# Designing a nanobody against a Paenibacillus YolD-like protein

The target is a YolD-like family protein from Paenibacillus, possibly a single domain of it.

Target sequence: MAAVPKPSKSKQTENIRPKLDEFTQEEIAEKLREAQESHKPIFISAWRREPFKGEVIELDGQTQRIHIRRGYDDTVKIPFKDILKVDDPGE

Starting nanobody, numbered sequentially rather than by an antibody scheme: DVQLVESGGGLVQPGGSLRLSCAASGFTSNILAMGWFRQAPGKEREFIGAINLLPGTTFYAVSEKGRFTISRDNSKNTLYLQMNSLRPEDTAVYYCAAGRITSSDASDYDYWGQGTLVTVSS

Structure prediction before any mutation:
Amino acid sequence: MAAVPKPSKSKQTENIRPKLDEFTQEEIAEKLREAQESHKPIFISAWRREPFKGEVIELDGQTQRIHIRRGYDDTVKIPFKDILKVDDPGE
Amino acid sequence: DVQLVESGGGLVQPGGSLRLSCAASGFTSNILAMGWFRQAPGKEREFIGAINLLPGTTFYAVSEKGRFTISRDNSKNTLYLQMNSLRPEDTAVYYCAAGRITSSDASDYDYWGQGTLVTVSS
Repeated sequence: MAAVPKPSKSKQTENIRPKLDEFTQEEIAEKLREAQESHKPIFISAWRREPFKGEVIELDGQTQRIHIRRGYDDTVKIPFKDILKVDDPGE
Repeated sequence: DVQLVESGGGLVQPGGSLRLSCAASGFTSNILAMGWFRQAPGKEREFIGAINLLPGTTFYAVSEKGRFTISRDNSKNTLYLQMNSLRPEDTAVYYCAAGRITSSDASDYDYWGQGTLVTVSS
């Protein structure tokens, strides 16, 4: 890696999962459903992870996990409760 | 195959309580909501309430406010309906349903159980 300095990522160092209120959780779930239907990538901030961009390929209601494709052969499964924020990737 | 199996129905006196269960199996990733409906003889199927599976928020019909509680056991994929202060007018067949979104419209649910009978009588 040629460049090093990045802004602080202090949120990922906490051992305690942030609690989100019900309204915020519903807003996140709606954004994830819309992103899956539209096939548009999103920018995800999650507890104990660097924020990243990806496409929602599966919403698993039984396990409460979100399957996000970040690139070719690169899919991650994230517990819904770990997701803190969902944004458009380029505004 | 998606299967929903209700249980817990029976005869109960007015003022009593019952807890209904809906055991779910075979869910696909497009199933993100479960709900409870009931149908009394000679009446249309009536919405009671629903839960979205992500994030787990419950919604209730206004008419059932305060007496019925929906909950889910994530480890067993089982939906519950706790019914308190039961009245003879609550006598009906109770149905569990599943679909993609929470809705008061029965037509928005793709999967249904066979129902469990609740009779409230003295």

All structures here are computed rather than measured, so every effect on binding is a prediction.

## The CDR2 loop and its neighbors

The first variant, L32F with L54Q, is predicted to bind worse than the starting sequence, which remains the parent. In the parent, binder Leu32 of CDR1 rests against target Arg33 and Leu59, while binder Leu54 of CDR2 meets target Gly61, Gln64 and Phe80. The variant cannot be placed reliably on the target, so its contacts are unknown. A bulky ring may crowd the first site, or a polar amide may suit the second poorly.

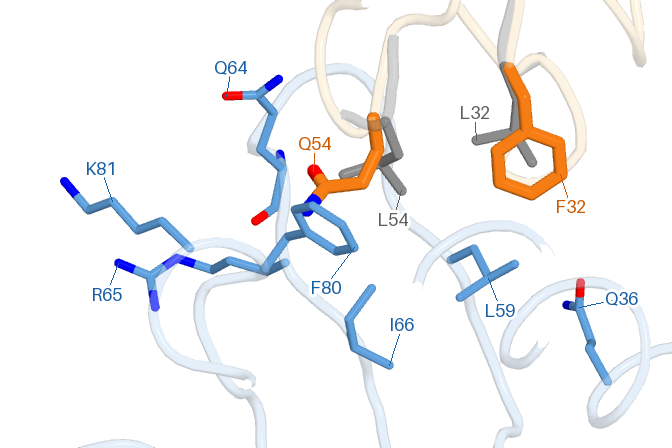
L54Q and L32F overlaid on the parent's pose near target Leu59, Gln64 and Phe80, with old side chains gray, new ones orange and target residues blue. Each close-up shows one of several predicted models, with close polar atoms joined by dashes; the discussion ignores those that don't recur across predictions.

For P55I with S104R, predicted binding is higher, and both substitutions enter the parent sequence. Binder Ile55 keeps the proline's contacts with target Gln25, Glu26 and Phe80 and also reaches Ala29. Binder Leu54 trades target Gly61 for Ile66 and gains a backbone hydrogen bond to target Gln64, although binder Asn52 and Thr57 lose their hydrogen bonds to target Glu26. Better nonpolar packing is a plausible cause, but Arg104 in CDR3 may contribute despite having no stable target contact.

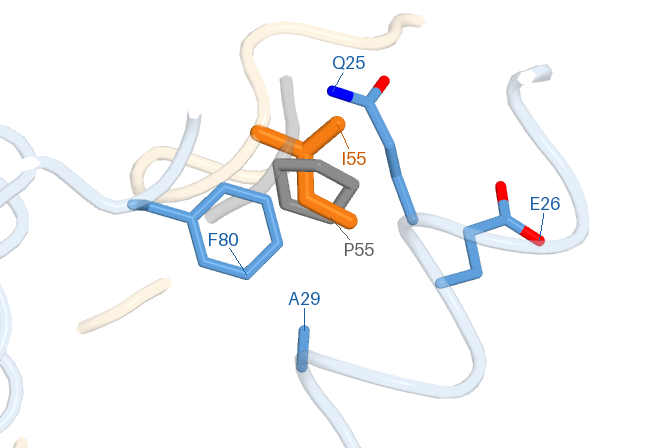
P55I beside target Gln25, Glu26, Ala29 and Phe80.

Once L53D and L54G are made, the binder is expected to grip the target far more loosely than the parent does, and both are discarded. In the parent, these CDR2 leucines cover target Gly61, Gln64, Ile66 and Phe80, and their backbones hydrogen-bond to Gln64. No dependable complex emerges for the variant. Aspartate probably pays a penalty for burying its charge, while glycine removes a side chain and may loosen the loop.

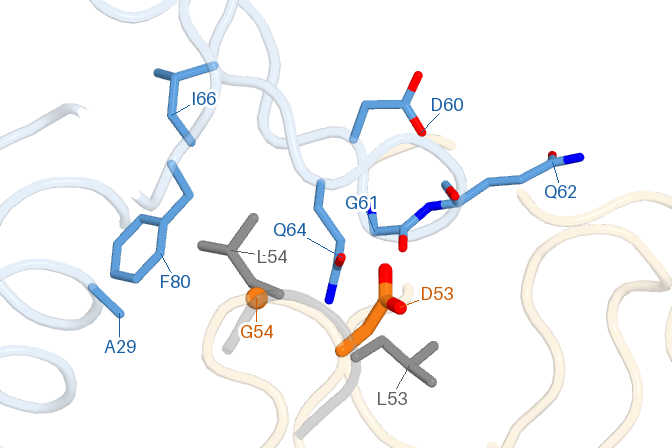
L53D and L54G overlaid on the parent's pose near target Gly61, Gln64, Ile66 and Phe80.

On a first look, T57S with D108G seems to help predicted binding, and the pair is carried forward. Binder Thr57 lies against target Glu22, whereas the smaller serine only grazes target Glu22 and Glu26. Binder position 108, in CDR3, has no lasting target contact before or after. The contacts do not explain the gain.

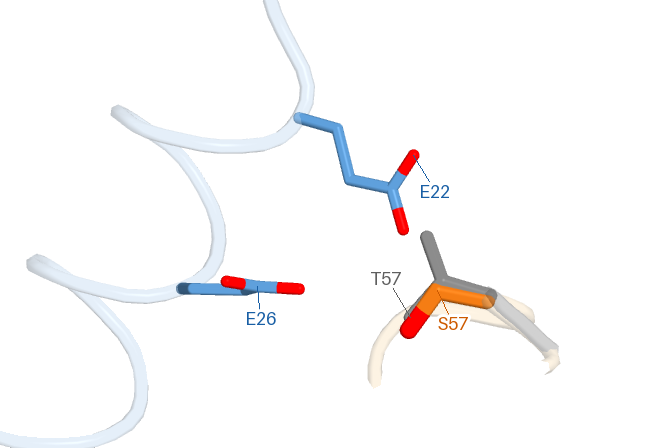
T57S next to target Glu22 and Glu26.

## CDR1 and the surface around target Gly61

Here L32T and S57L are examined together. Predicted binding is diminished, so the parent stands. Binder Thr32 keeps the contact with target Leu59 and adds a hydrogen bond to target Arg33, while binder Leu57 settles against target Glu22 and Glu26. New hydrogen bonds also join binder Asn30 to the target's Leu59 backbone, and the binder's Arg100 backbone to target Arg33. These additions do not account for a loss; perhaps threonine buries less nonpolar surface, or leucine shields the glutamates from water.

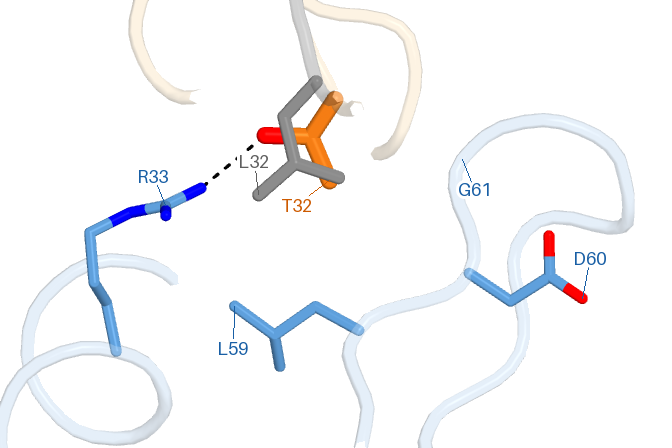
L32T with target Arg33, Leu59, Asp60 and Gly61.

Compared with the parent sequence, N30S with L53A is predicted to bind far worse and is dropped. Binder Asn30 only brushes target Gln36, whereas binder Leu53 lies over target Gly61. The variant has no trustworthy placement. Because glycine leaves room for a partner's side chain to approach its backbone, shortening the leucine seems the likelier cause, though the substitutions are not separated.

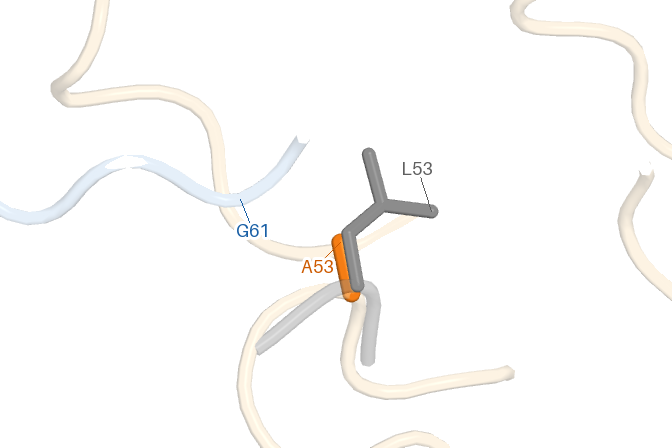
L53A opposite target Gly61.

For S29K with R100Y, predicted binding is about steady, and the parent is retained. Binder Lys29 touches target Glu58 as the serine does, without forming a salt bridge. In CDR3, Tyr100 gives up the arginine's salt bridge to target Glu37, while binder Asn30 gains hydrogen bonding to the backbone of target Leu59. Gains and losses may cancel, or the salt bridge may be worth little.

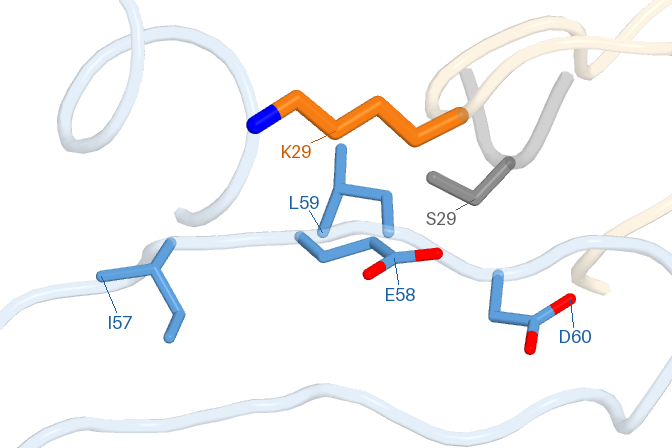
S29K alongside target Ile57, Glu58, Leu59 and Asp60.

Once F27I and L53I are made, the modeled binder holds the target more loosely than the parent does, so neither is kept. Binder Ile27 retains little of the phenylalanine's contact with target Gln62. Binder Ile53 preserves the leucine's interactions with target Gly61 and Gln64, but the binder's framework Arg72 loses its hydrogen bond to the Gly61 backbone. Isoleucine branches closer to the main chain than either original residue, which may subtly shift the fit around this target loop.

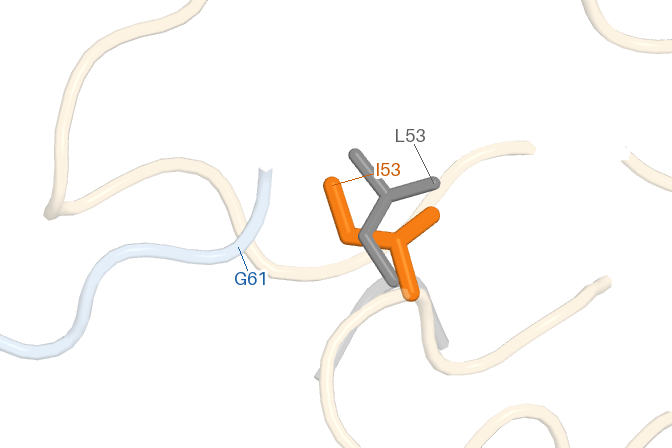
L53I facing target Gly61.

At first inspection, I31S with I101Y seems to hurt predicted binding, and the parent is unchanged. In CDR3, Ile101 scarcely reaches target Arg33, whereas tyrosine lies against it and hydrogen-bonds to target Glu37. Binder position 31 skims target Gly61 with either side chain. The contacts leave the loss unexplained, although Ile31 might support the shape of CDR1 in a way serine cannot.

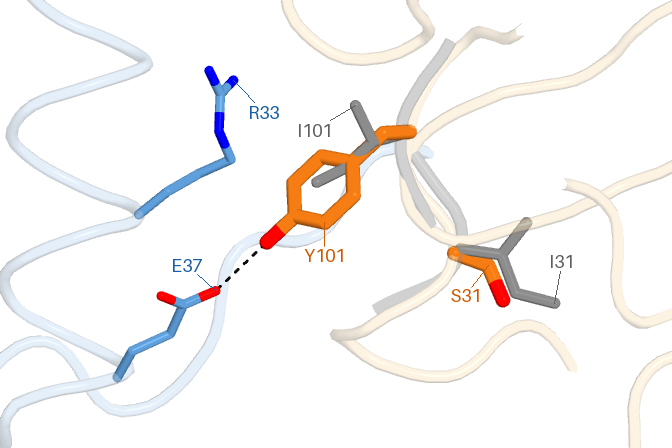
I101Y and I31S, shown with target Arg33 and Glu37.

Here the substitutions are S29R and L53H. Computed binding is greatly diminished, and both are set aside. In the parent, binder Ser29 meets target Glu58 and binder Leu53 covers target Gly61; the variant finds no convincing arrangement. Since another long cation, lysine, appears tolerated at binder position 29, suspicion falls mainly on histidine, whose rigid, polar ring is a poor mimic of leucine.

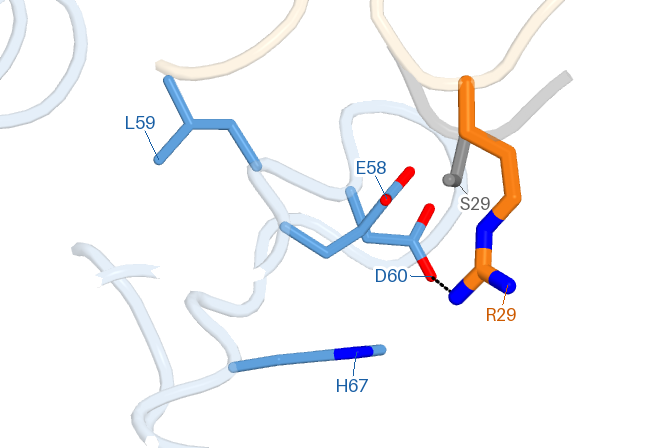
S29R near target Glu58, Leu59, Asp60 and His67.

## The target's helical face and adjoining sites

Against the parent sequence, F27K with S57Y is predicted to be roughly equivalent and is not adopted. Binder Lys27 loses the phenylalanine's contact with target Gln62, while binder Tyr57 leans on target Glu22 more fully than serine does. Hydrogen bonds appear from binder Asn52 to target Glu26 and from binder Arg100 to target Gln36. Both substituted positions seem permissive, unless opposing effects balance.

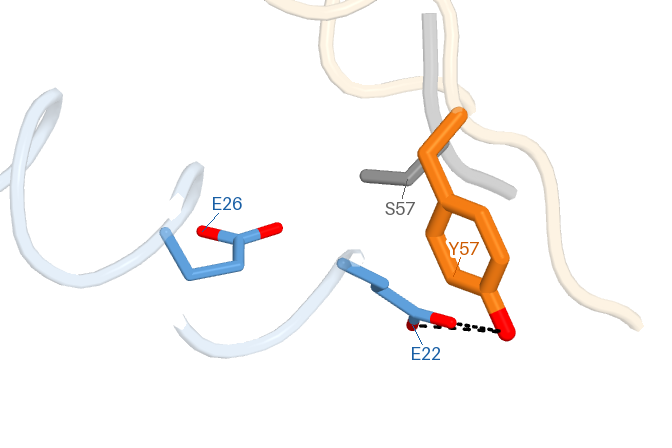
S57Y beside target Glu22 and Glu26.

For N30G with I55P, predicted binding is lower, and the parent stays. Restoring proline at binder position 55 removes the contact with target Ala29, and binder Leu54 loses both its contact with target Ile66 and its backbone hydrogen bond to target Gln64. This reverses gains seen with P55I and suggests that position 55 influences how its neighbor sits. Binder Gly30 also gives up a faint contact with target Gln36 and may share responsibility.

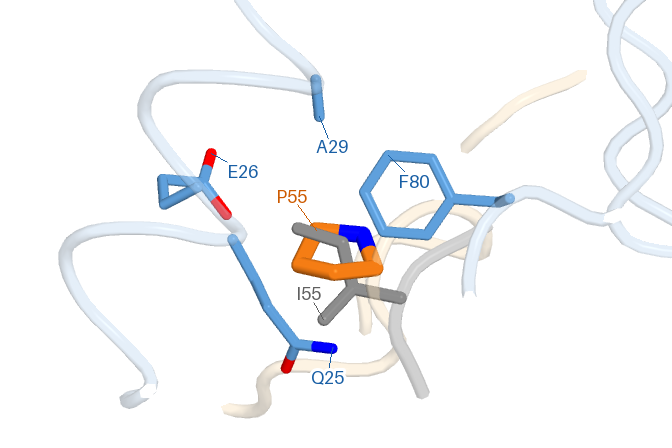
I55P among target Gln25, Glu26, Ala29 and Phe80.

Once L54V and I55L are made, the predicted grip is far looser than the parent's, and the variant is discarded. The parent's Leu54 and Ile55 both touch target Phe80, with the former also reaching target Ile66 and the latter target Ala29. No reliable geometry is available for their replacements. Both substitutions preserve nonpolar character, so the result suggests that length and branching matter here as well as hydrophobicity.

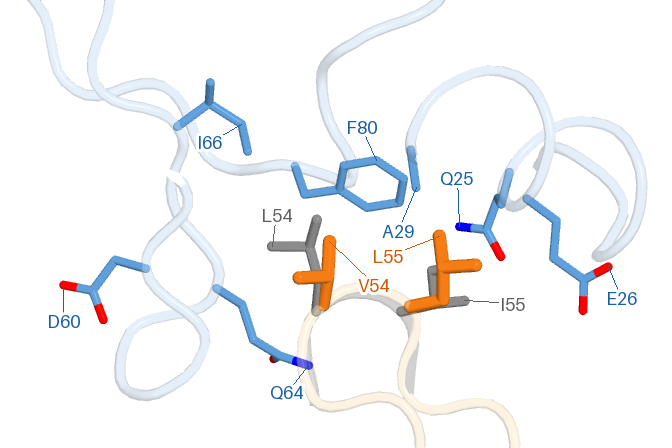
L54V and I55L overlaid on the parent's pose near target Ala29, Gln64, Ile66 and Phe80.

On a brief assessment, L53H with I55L seems to hurt predicted binding severely, and neither is retained. The parent's contacts, from binder Leu53 to target Gly61 and from binder Ile55 to the target's helices, cannot be followed into the variant because its placement is uncertain. Each substitution has already appeared in another strongly disfavored pair, which casts doubt on both without isolating either.

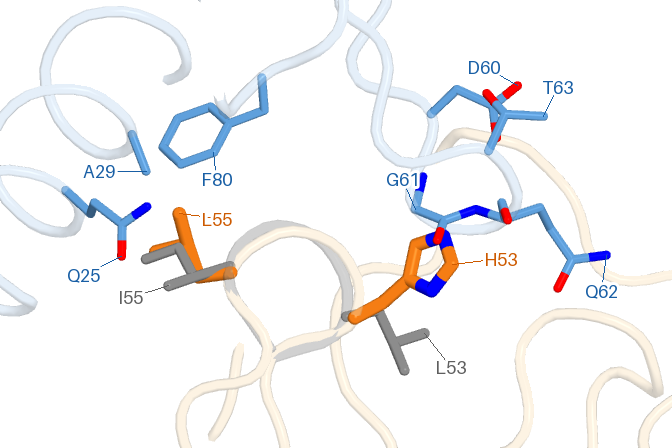
L53H and I55L overlaid on the parent's pose near target Gln25, Ala29, Gly61 and Phe80.

Here S29Y and L32F are examined, both in CDR1. Modeled binding is sharply diminished, leaving the parent in place. Binder Ser29 and Leu32 sit against the target's strand residues Glu58 and Leu59, respectively, but the variant adopts no well-defined position. The aromatic rings may be too bulky for this surface, a reading consistent with the earlier variant containing L32F.

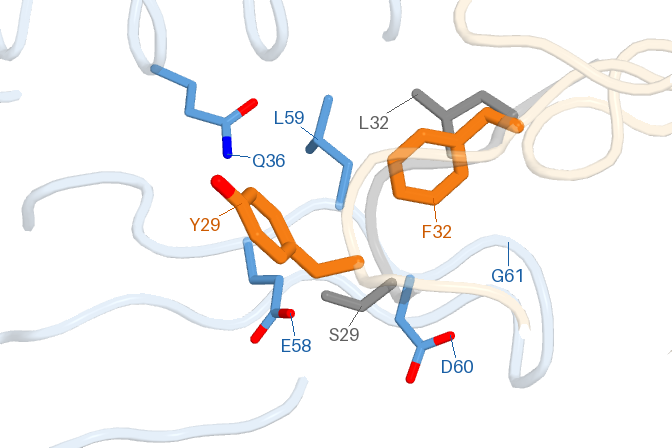
S29Y and L32F overlaid on the parent's pose near target Gln36, Glu58 and Leu59.

Relative to the parent sequence, L32E with I55K is predicted to bind far worse and is rejected. Binder Leu32 contacts target Leu59, and binder Ile55 occupies a patch that includes target Ala29 and Phe80. The variant yields no credible complex. Charged groups probably lose too much hydration at these nonpolar sites, even though the target offers opposite charges nearby in Arg33 and Glu26.

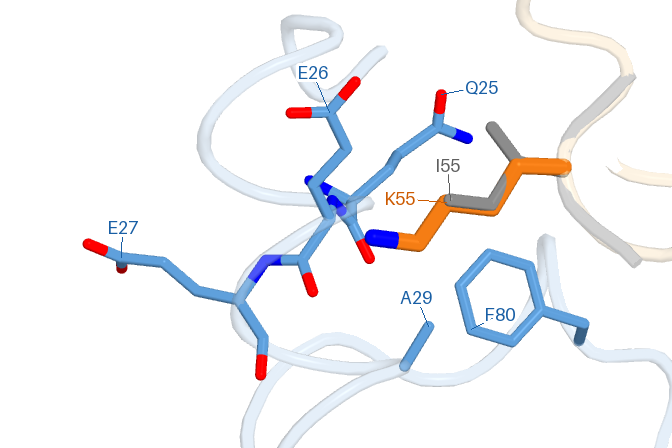
I55K overlaid on the parent's pose near target Gln25, Glu26, Ala29 and Phe80.

For I55V with I101Y, predicted binding is higher, and this variant becomes the parent sequence. Binder Val55 no longer reaches target Ala29 but still meets Gln25, Glu26 and Phe80. Binder Asn52 now rests against target Glu26, and both it and binder Ser57 hydrogen-bond to that glutamate. Binder Tyr101 again lies against target Arg33 and hydrogen-bonds to target Glu37. The same tyrosine contacts accompany a loss when paired with I31S, so the difference presumably comes from keeping Ile31, introducing Val55, or both.

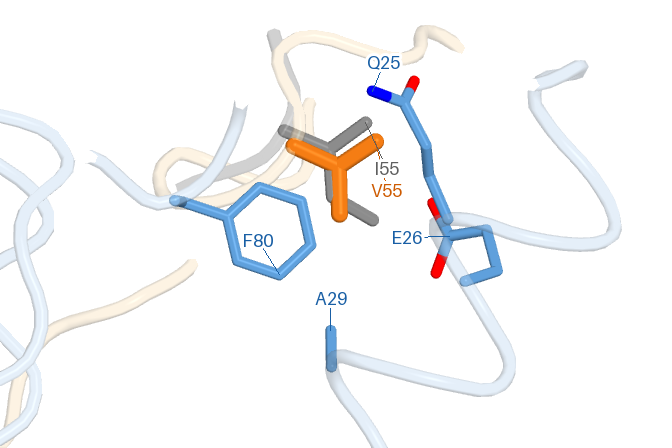
I55V with target Gln25, Glu26, Ala29 and Phe80.

Once I31L and V55I are made, the binder is expected to hold the target far more loosely than the parent does, and neither is kept. Binder Ile55 regains target Ala29, but binder Asn52 loses its hold on target Glu26 and binder Leu32 parts from target Arg33. Binder Leu31, like the isoleucine, only skims target Gly61. Since Ile55 serves well in earlier parents, a disturbance of CDR1 by Leu31 may contribute to so large a loss.

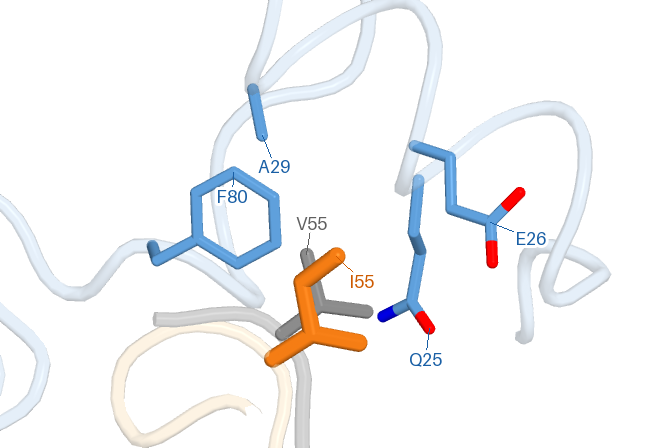
V55I facing target Gln25, Glu26, Ala29 and Phe80.

## The interface as a whole

The best design overall is the variant that introduces I55V and I101Y. Relative to the start, it carries P55V, T57S, I101Y, S104R and D108G. It is predicted to bind far better than the starting nanobody, although confidence in its modeled interface is only moderate.

Final sequence: DVQLVESGGGLVQPGGSLRLSCAASGFTSNILAMGWFRQAPGKEREFIGAINLLVGSTFYAVSEKGRFTISRDNSKNTLYLQMNSLRPEDTAVYYCAAGRYTSRDASGYDYWGQGTLVTVSS

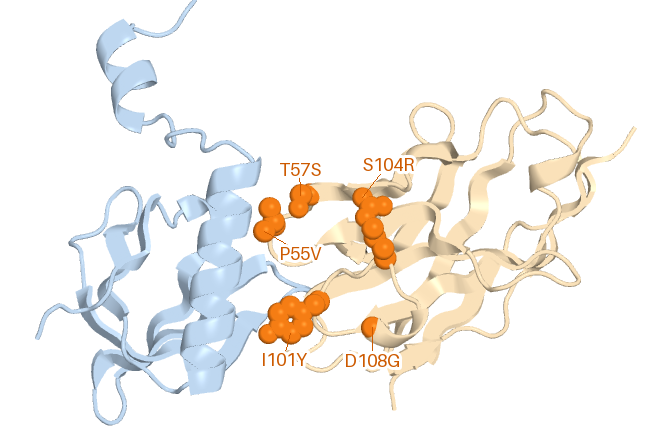
The whole final complex, with the target pale blue, the binder pale orange and side chains that differ from the start as orange spheres.

The predictions favor a closely fitted nonpolar core in CDR2. Binder Leu53 covers target Gly61, binder Leu54 meets target Ala29, Gln64 and Phe80, and both leucine backbones hydrogen-bond to Gln64. At binder position 55, they favor a β-branched side chain against target Gln25, Glu26 and Phe80, with valine in the best combination. In CDR1, they favor keeping Leu32 against target Arg33 and Leu59 and, tentatively, Ile31 despite its slight contact.

Polar interactions surround this core. Binder Asn52 and Ser57 hydrogen-bond to target Glu26, binder Arg72 bonds to the backbone of target Gly61, and binder Arg100 and Tyr101 engage the target helix bearing Arg33, Gln36 and Glu37. Binder positions 27, 29, 57 and 100 appear to allow some variation.

Because every substitution is tested in a pair, the cautions are inferences. The predictions disfavor charged or polar replacements at binder positions 32 and 53 to 55, shortening of Leu53 or Leu54, phenylalanine at 32, and even a conservative leucine at 55. They also show that added contacts need not improve a design, so each substitution is best judged together with its effects on neighboring residues.